The target is a YhcH/YjgK/YiaL family protein from Eggerthellaceae.

Target sequence: READLARRPLGRADIDGDEVFANVQEYDTVPAGQKQMEAHRRYYDVQYVVEGEEVLQYAPLAGLAPSGEFDEEADFGLFATPLAPSSIVLRAGEMAVLAPEDAHKPGCAVGEPGRVRKIVVKVRA

Starting nanobody: QVQLVESGGGLVQAGGSLRLSCAASGSISNINLMGWYRQAPGKQRELVATISDGGSTKYADSVKGRFTISRDNAKNTVYLQMNSLKPEDTAVYYCRHVVFANGSLEPYWGQGTQVTVSS

Predicted complex (target, then binder):
């Protein structure tokens, strides 16, 4: 397995400047009801779980109610969770690819909150 | 929880300089964006400068060439060097960090620091 991924420093690592870069993250998951959907306009997300597990909720962005203004500088918007979003469990070694048209809610607990180490690769859309 | 604390504001004569800093405290693993905004009395809050986690910067046109934003990722701190200050720079300056928390982006604001530029 990729032992190097488990030991990478937290934070951003450039692959090709702002065209392709990675964010190495660690956090505790929380119940899905405590979070909102988010979306990005300028990048695809490749969300790869290194250790632990989480639920990723997602829905088409079109038609979701925004929870505020889109943040152009940080490239994100927040949106209300629709009544019945799609859900998948991502475990170590698994990944999801999210396009700008995909609203998503990562970091949701699988049952009890747990620790997750994740790498998010941003690829310019 | 993340707390942001600004410092470095004050009263300065036109043409002078100030350096603002804003330190983030709490359990933080990564900060996507750090930035400075300002609000003059009776006006809307406006962007002054931002710096991404990759080092890319943006500035409002009104401050380009006079203000410089920088960040120290090890200290979770953003700085704003403000040179050649003008009376129209008078405002409350707010720092803003966009933080990854629990896998999601969350914005945090500081309480603001007053900058007053006398003519």
């Amino acid at each position: 397995r990729e032992a190097d991924l488990a030991r990478r420093p937290l934070g951003r690592a450039d692959i090709d400047g702002d065209e392709v870069f990675a964010n190495v993250q660690e956090y505790d998951t929380v119940p899905a009801g405590q979070k909102q959907m988010e979306a990005h306009r300028r990048y695809y997300d490749v969300q790869y779980v290194v250790e632990g597990e989480e639920v990723l909720q997602y829905a088409p962005l079109a038609g979701l109610a925004p929870s505020g203004e889109f943040d152009e500088e940080a490239d994100f918007g927040l949106f209300a969770t629709p009544l019945a979003p799609s859900s998948i469990v991502l475990r170590a070694g698994e990944m999801a690819v999210l396009a700008p048209e995909d609203a998503h809610k990562p970091g949701c607990a699988v049952g009890e909150p747990g620790r997750v180490r994740k790498i998010v690769v941003k690829v310019r859309a | 929880q993340v707390q942001l604390v600004e410092s470095g504001g004050g009263l300065v004569q036109a043409g002078g300089s100030l350096r603002l800093s804003c330190a983030a405290s709490g359990s933080i693993s990564n900060i996507n964006l750090m930035g400075w905004y300002r609000q003059a009395p009776g006006k809307q809050r406006e962007l002054v400068a931002t710096i991404s986690d990759g080092g890319s910067t943006k500035y409002a046109d009104s401050v380009k060439g006079r203000f410089t934003i920088s960040r120290d990722n090890a200290k979770n701190t953003v700085y704003l060097q403000m040179n050649s200050l003008k009376p129209e720079d008078t405002a409350v300056y707010y720092c803003r960090h966009v933080v990854f928390a629990n896998g999601s982006l969350e914005p945090y604001w500081g309480q603001g620091t007053q900058v007053t530029v006398s003519s």

All structures and binding outcomes here are computed predictions, with no measurements behind them.

## Variant 1

In the binder's CDR2 loop, aspartate 53 changes to tyrosine and glycine 54 to tryptophan. Asp53 forms a salt bridge with target Arg12, which Gly54 only grazes.

The variant comes out behind the starting design in the prediction. Trp54 rests against Arg12, but Tyr53 finds no steady partner, and binder Ser56 loses its hydrogen bond to target Asp18. Aromatic bulk apparently fails to replace these polar contacts.

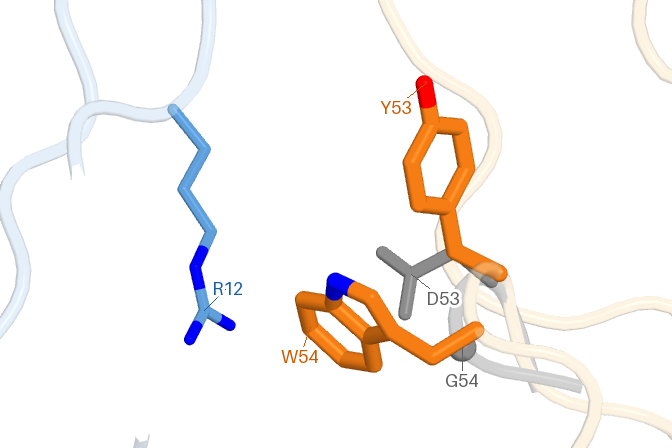
Aspartate 53 to tyrosine and glycine 54 to tryptophan near target Arg12, with old side chains gray, new ones orange and target residues blue. The close-ups each come from a single predicted structure, whose polar contacts are dashed; the text goes by what most predictions agree on, which may be fewer bonds.

## Variant 2

Two CDR3 mutations take phenylalanine 100 to tyrosine and serine 104 to lysine. Phe100 lies against target Gln25, and Ser104 hydrogen-bonds to target Lys35.

By the model, this variant is far less likely to bind. It cannot be placed reliably on the target. A long cation near Lys35 could be repelled, though the pair does not isolate that effect.

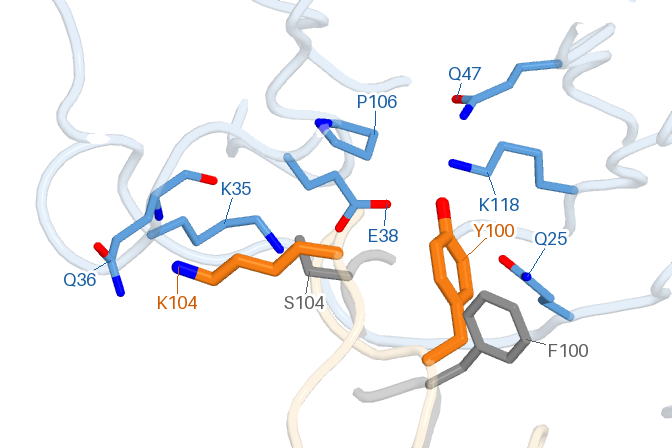
Phenylalanine 100 to tyrosine and serine 104 to lysine, overlaid on the earlier pose near target Gln25, Lys35 and Glu38.

## Variant 3

Leucine 33 to phenylalanine enlarges a CDR1 residue that sits against target Glu73 and Ala74.

The mutation is predicted to be neutral and is not kept. Phe33 touches the same residues, suggesting that extra hydrophobic bulk adds little. Elsewhere, binder Pro107 reaches target Leu78, while binder Asp53 loses its packing against target Arg12.

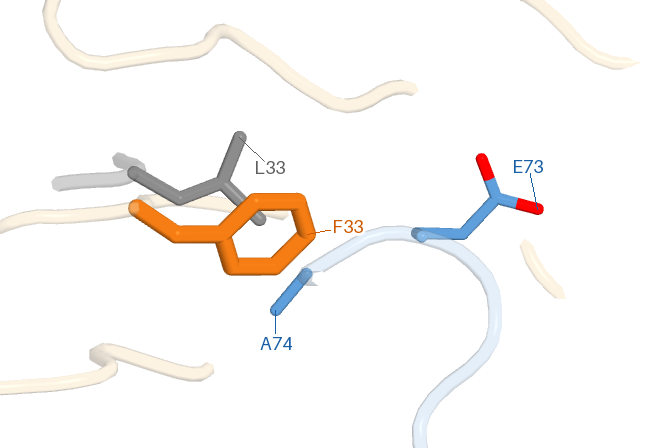
Leucine 33 to phenylalanine beside target Glu73 and Ala74.

## Variant 4

Lysine 58 to glutamate in CDR2 accompanies serine 104 to aspartate in CDR3. Lys58 forms a salt bridge with target Glu73, while Ser104 bonds to target Lys35.

The pair is predicted to be deleterious, and the binding geometry becomes uncertain. Glu58 may repel Glu73, and any attraction between Asp104 and Lys35 seems insufficient to compensate.

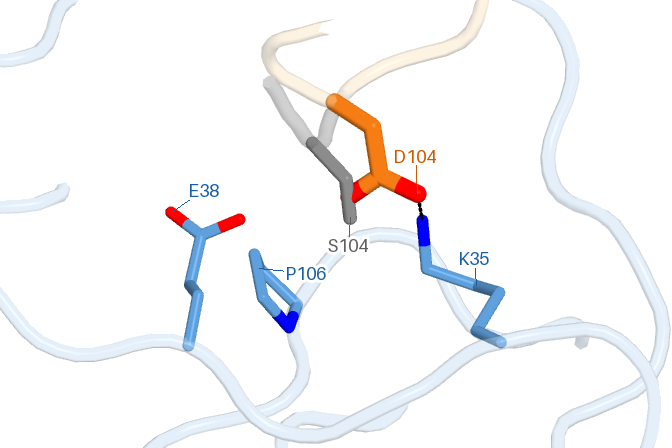
Serine 104 to aspartate near target Lys35, Glu38 and Pro106.

## Variant 5

In CDR2, serine 52 changes to leucine and glycine 54 to asparagine. Both original residues only brush target Arg12.

This variant comes out ahead in the prediction and replaces the starting design as the current lead. Leu52 grazes target Glu73, and Asn54 grazes Arg12. Binder Pro107 gains contact with target Leu78, but binder Asp53 and Ser56 lose their links to target Arg12 and Asp18. These contacts do not readily explain the gain.

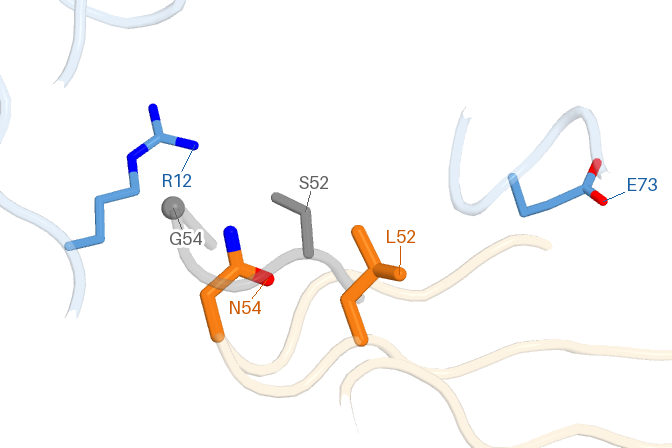
Serine 52 to leucine and glycine 54 to asparagine, with target Arg12 and Glu73.

## Variant 6

Leucine 52 to isoleucine in CDR2 is paired with valine 98 to alanine in CDR3. Leu52 lightly touches target Glu73, and Val98 rests on target Phe76.

The prediction is about level, so the current lead stays. Both new residues keep those contacts, which may explain the tolerance. Binder Ser29 and Asn30 pick up contacts, while binder Phe100 loses one it makes with target Tyr27 in the current lead.

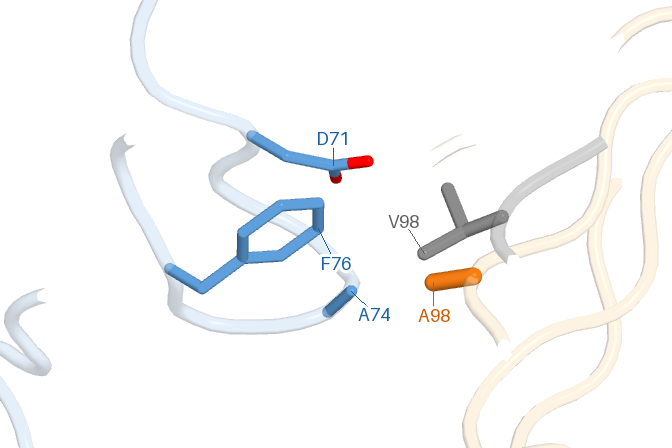
Valine 98 to alanine near target Asp71, Ala74 and Phe76.

## Variant 7

Here leucine 33 changes to alanine and phenylalanine 100 to tryptophan. Leu33 contacts target Glu73 and Ala74; Phe100 contacts target Gln25 and Tyr27.

Together they are predicted to be neutral, and neither is kept. Ala33 only skims Ala74, while Trp100 lies against target Gln25 and Lys122. Binder Ser29, Asp53 and Asn54 gain polar contacts, perhaps offsetting the lost packing.

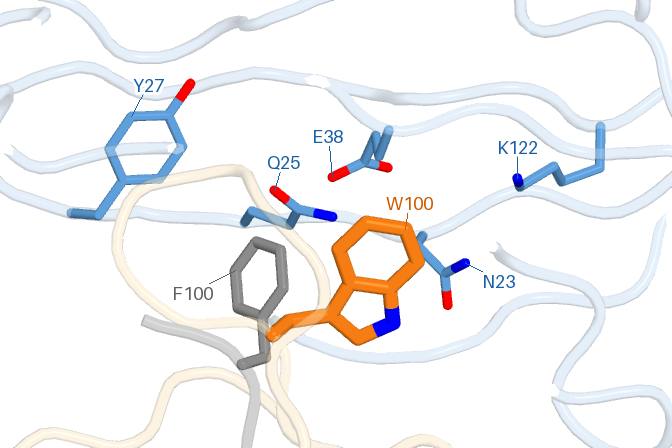
Phenylalanine 100 to tryptophan among target Gln25, Tyr27 and Lys122.

## Variant 8

Leucine 33 to asparagine alters the residue against target Glu73 and Ala74, and serine 104 to tryptophan replaces the partner of target Lys35.

The variant falls far behind in the prediction, with no dependable placement. The large indole may not fit where serine sits, although the polar Asn33 could also contribute.

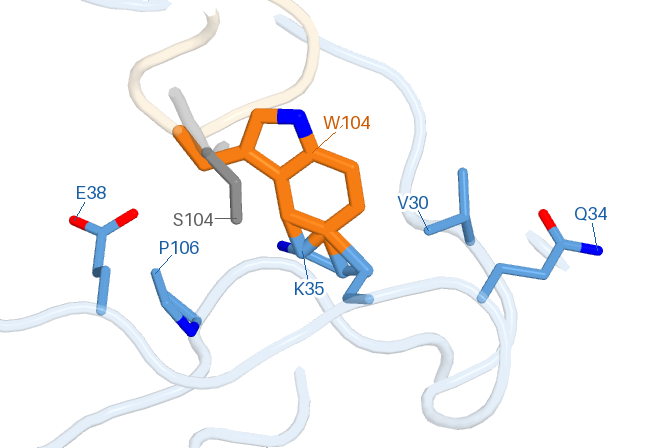
Serine 104 to tryptophan near target Lys35, Glu38 and Pro106.

## Variant 9

Serine 104 to valine, on its own, swaps the hydroxyl that bonds to target Lys35 for a branched hydrocarbon.

The model rates this variant less likely to bind. Val104 meets target Glu38 and Pro106, but the hydrogen bond is gone. Despite new CDR1 contacts, binder Asn102 lets go of target Asp28 and Val30, and binder Phe100 leaves target Tyr27. Serine probably helps seat the surrounding loop.

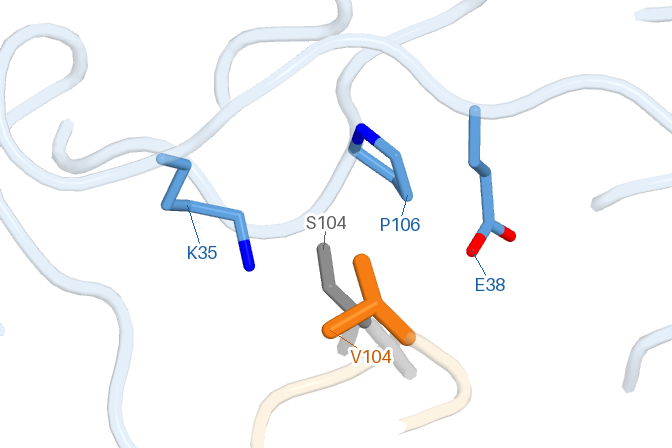
Serine 104 to valine beside target Lys35, Glu38 and Pro106.

## Variant 10

Valine 98 to glycine removes the CDR3 side chain that rests on target Phe76.

This is predicted to be deleterious. Gly98 has no stable contact, and binder Phe100 loses target Gln25 and Tyr27, though binder Ser29 gains a hydrogen bond. Since alanine is tolerated in variant 6, even a methyl group may preserve packing and restrain the loop in a way glycine cannot.

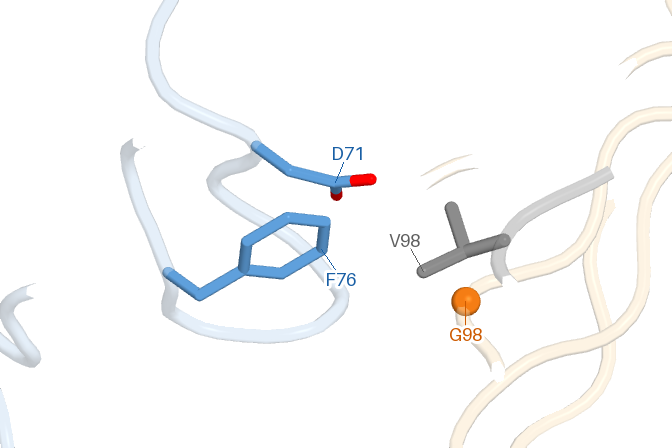
Valine 98 to glycine near target Asp71 and Phe76.

## Variant 11

Phenylalanine 100 changes to valine and serine 104 to arginine. The old ring touches target Gln25 and Tyr27, and the serine bonds to target Lys35.

Binding is much less likely, by the model, and no trustworthy arrangement emerges. Valine may be too short to replace the ring, while arginine brings bulk and positive charge toward Lys35.

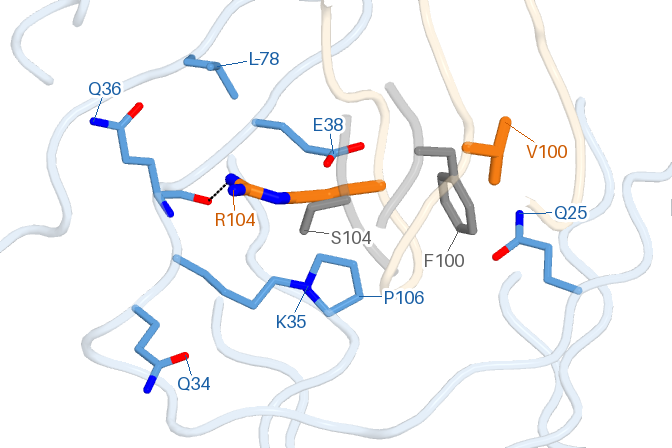
Serine 104 to arginine and phenylalanine 100 to valine, near target Gln25, Lys35 and Glu38.

## Variant 12

Phenylalanine 100 to tyrosine, now alone, adds a hydroxyl to the ring against target Gln25 and Tyr27.

The mutation is predicted to be beneficial and joins the current lead. Tyr100 lies against target Asn23 and Gln25 and hydrogen-bonds to Asn23. Binder Ser29 engages target Gln25 and Glu26, and binder Asn30 meets target Gly11. Tyrosine seems to suit this polar strand surface, which points to Lys104 as the likelier problem in variant 2.

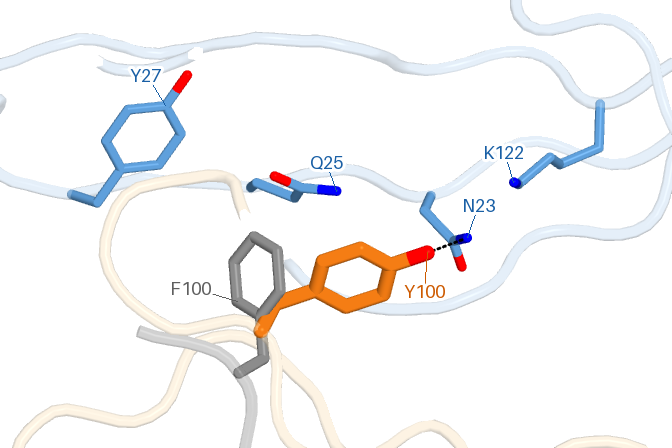
Phenylalanine 100 to tyrosine among target Asn23, Gln25 and Tyr27.

## Variant 13

Serine 29 to leucine in CDR1 comes with serine 104 to tryptophan. Ser29 touches target Gln25 and hydrogen-bonds to the backbone of target Glu26; Ser104 bonds to target Lys35.

The prediction puts this variant far behind, without a reliable complex. Both hydroxyls are lost, and the resemblance to variant 8 suggests that Trp104 fits poorly, though it is never tested alone.

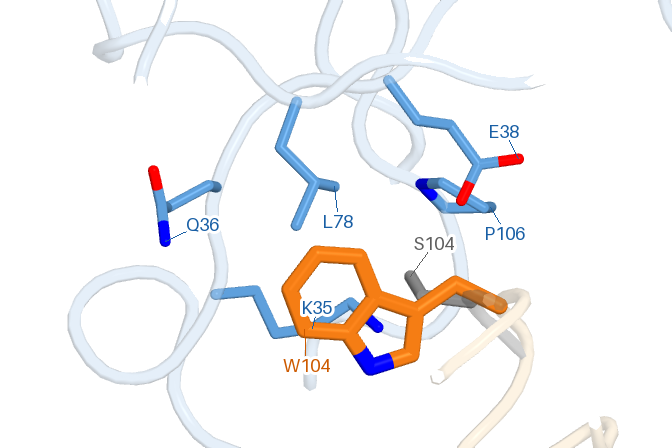
Serine 104 to tryptophan near target Lys35, Glu38 and Leu78.

## Variant 14

Asparagine 32 to leucine changes a CDR1 residue lying against target Ala74.

The variant is about as likely to bind, by the model, and is set aside. Leu32 makes the same contact, so the amide appears dispensable here.

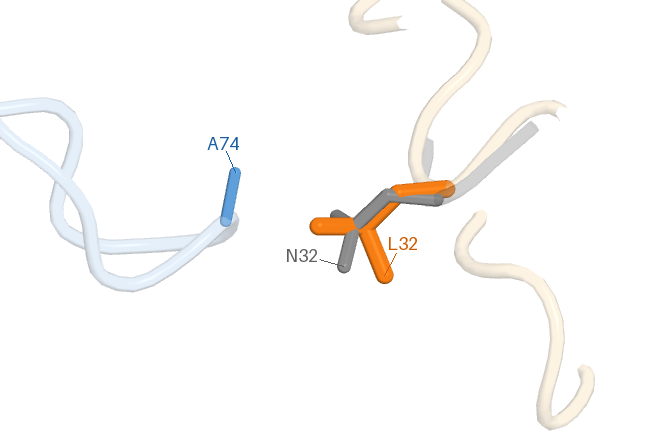
Asparagine 32 to leucine beside target Ala74.

## Variant 15

In CDR1, asparagine 30 changes to serine and leucine 33 to lysine. Asn30 touches target Gly11 and hydrogen-bonds to target Asn23, while Leu33 sits against target Glu73 and Ala74.

The pair comes out ahead in the prediction and becomes the current lead. Ser30 only grazes Gly11, but Lys33 forms salt bridges with target Asp71 and Glu73. Binder Thr50 gains contact with Glu73 as binder Lys58 loses its salt bridge there. Matching this acidic loop's charge is the likely benefit, although neither mutation is isolated.

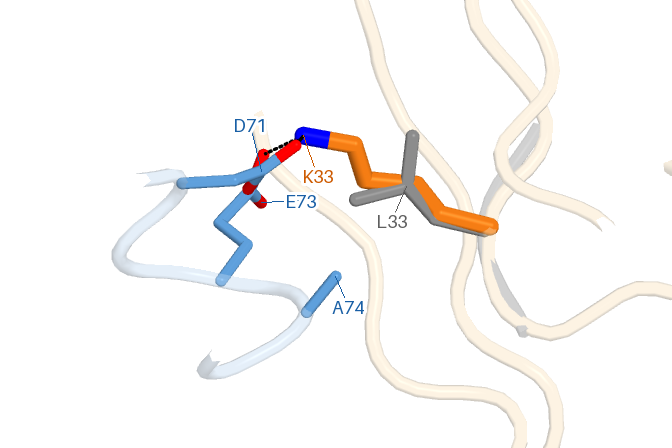
Leucine 33 to lysine beside target Asp71, Glu73 and Ala74.

## Variant 16

Serine 29 to arginine in CDR1 is combined with alanine 101 to isoleucine in CDR3. Ser29 engages target Gln25 and the Glu26 backbone, and Ala101 brushes target Lys35.

The combination is predicted to be deleterious. Arg29 reaches target Leu10 but lies near the like-charged target Arg115, and Ile101 still only brushes Lys35. Binder Tyr100 also loses its packing against target Asn23 and Gln25. Repulsion and the lost strand contacts plausibly account for the decline.

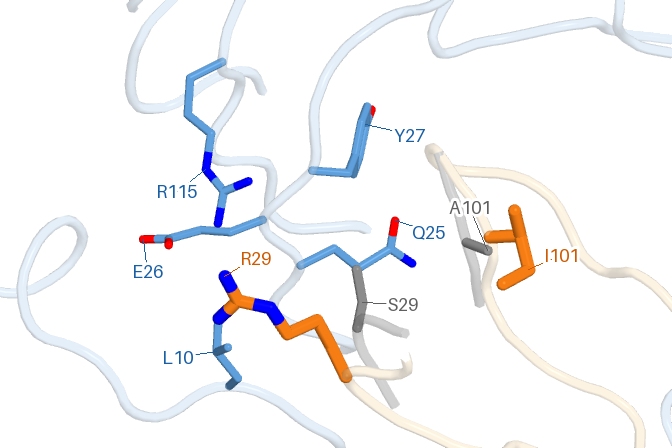
Serine 29 to arginine and alanine 101 to isoleucine, with target Leu10, Gln25, Glu26 and Arg115.

## What the target wants

The best design is variant 15, which is far more likely to bind than the starting nanobody, by the model. It carries Ser30, Lys33, Leu52, Asn54 and Tyr100, and its interface is confidently predicted.

Final sequence: QVQLVESGGGLVQAGGSLRLSCAASGSISSINKMGWYRQAPGKQRELVATILDNGSTKYADSVKGRFTISRDNAKNTVYLQMNSLKPEDTAVYYCRHVVYANGSLEPYWGQGTQVTVSS

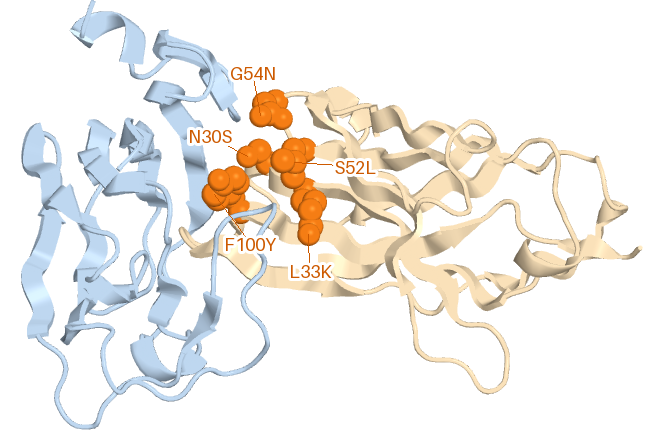
The final complex, with the target pale blue, the binder pale orange and the mutated side chains as orange spheres.

The predictions favor positive charge facing the target's acidic loop: binder Lys33 pairs with target Asp71 and Glu73, and binder Arg96 with Asp71. Nearby, target Phe76 takes nonpolar side chains, supplied by binder Val98, Leu105 and Pro107. In the final model, binder Asp53 again pairs with target Arg12, and binder Asn54 hydrogen-bonds to target Asp18.

Along the target strand from Asn23 to Asp28, the predictions favor hydrogen bonders: a tyrosine ring at binder position 100, flanked by Ser29 and Asn102. Binder position 104 is best left a small, polar serine facing target Lys35, since every variant replacing it falls behind. The predictions also disfavor glycine at binder position 98 and, on the weaker evidence of paired mutations, bulky residues at 29, aromatics at 53 and 54, and negative charge at 58.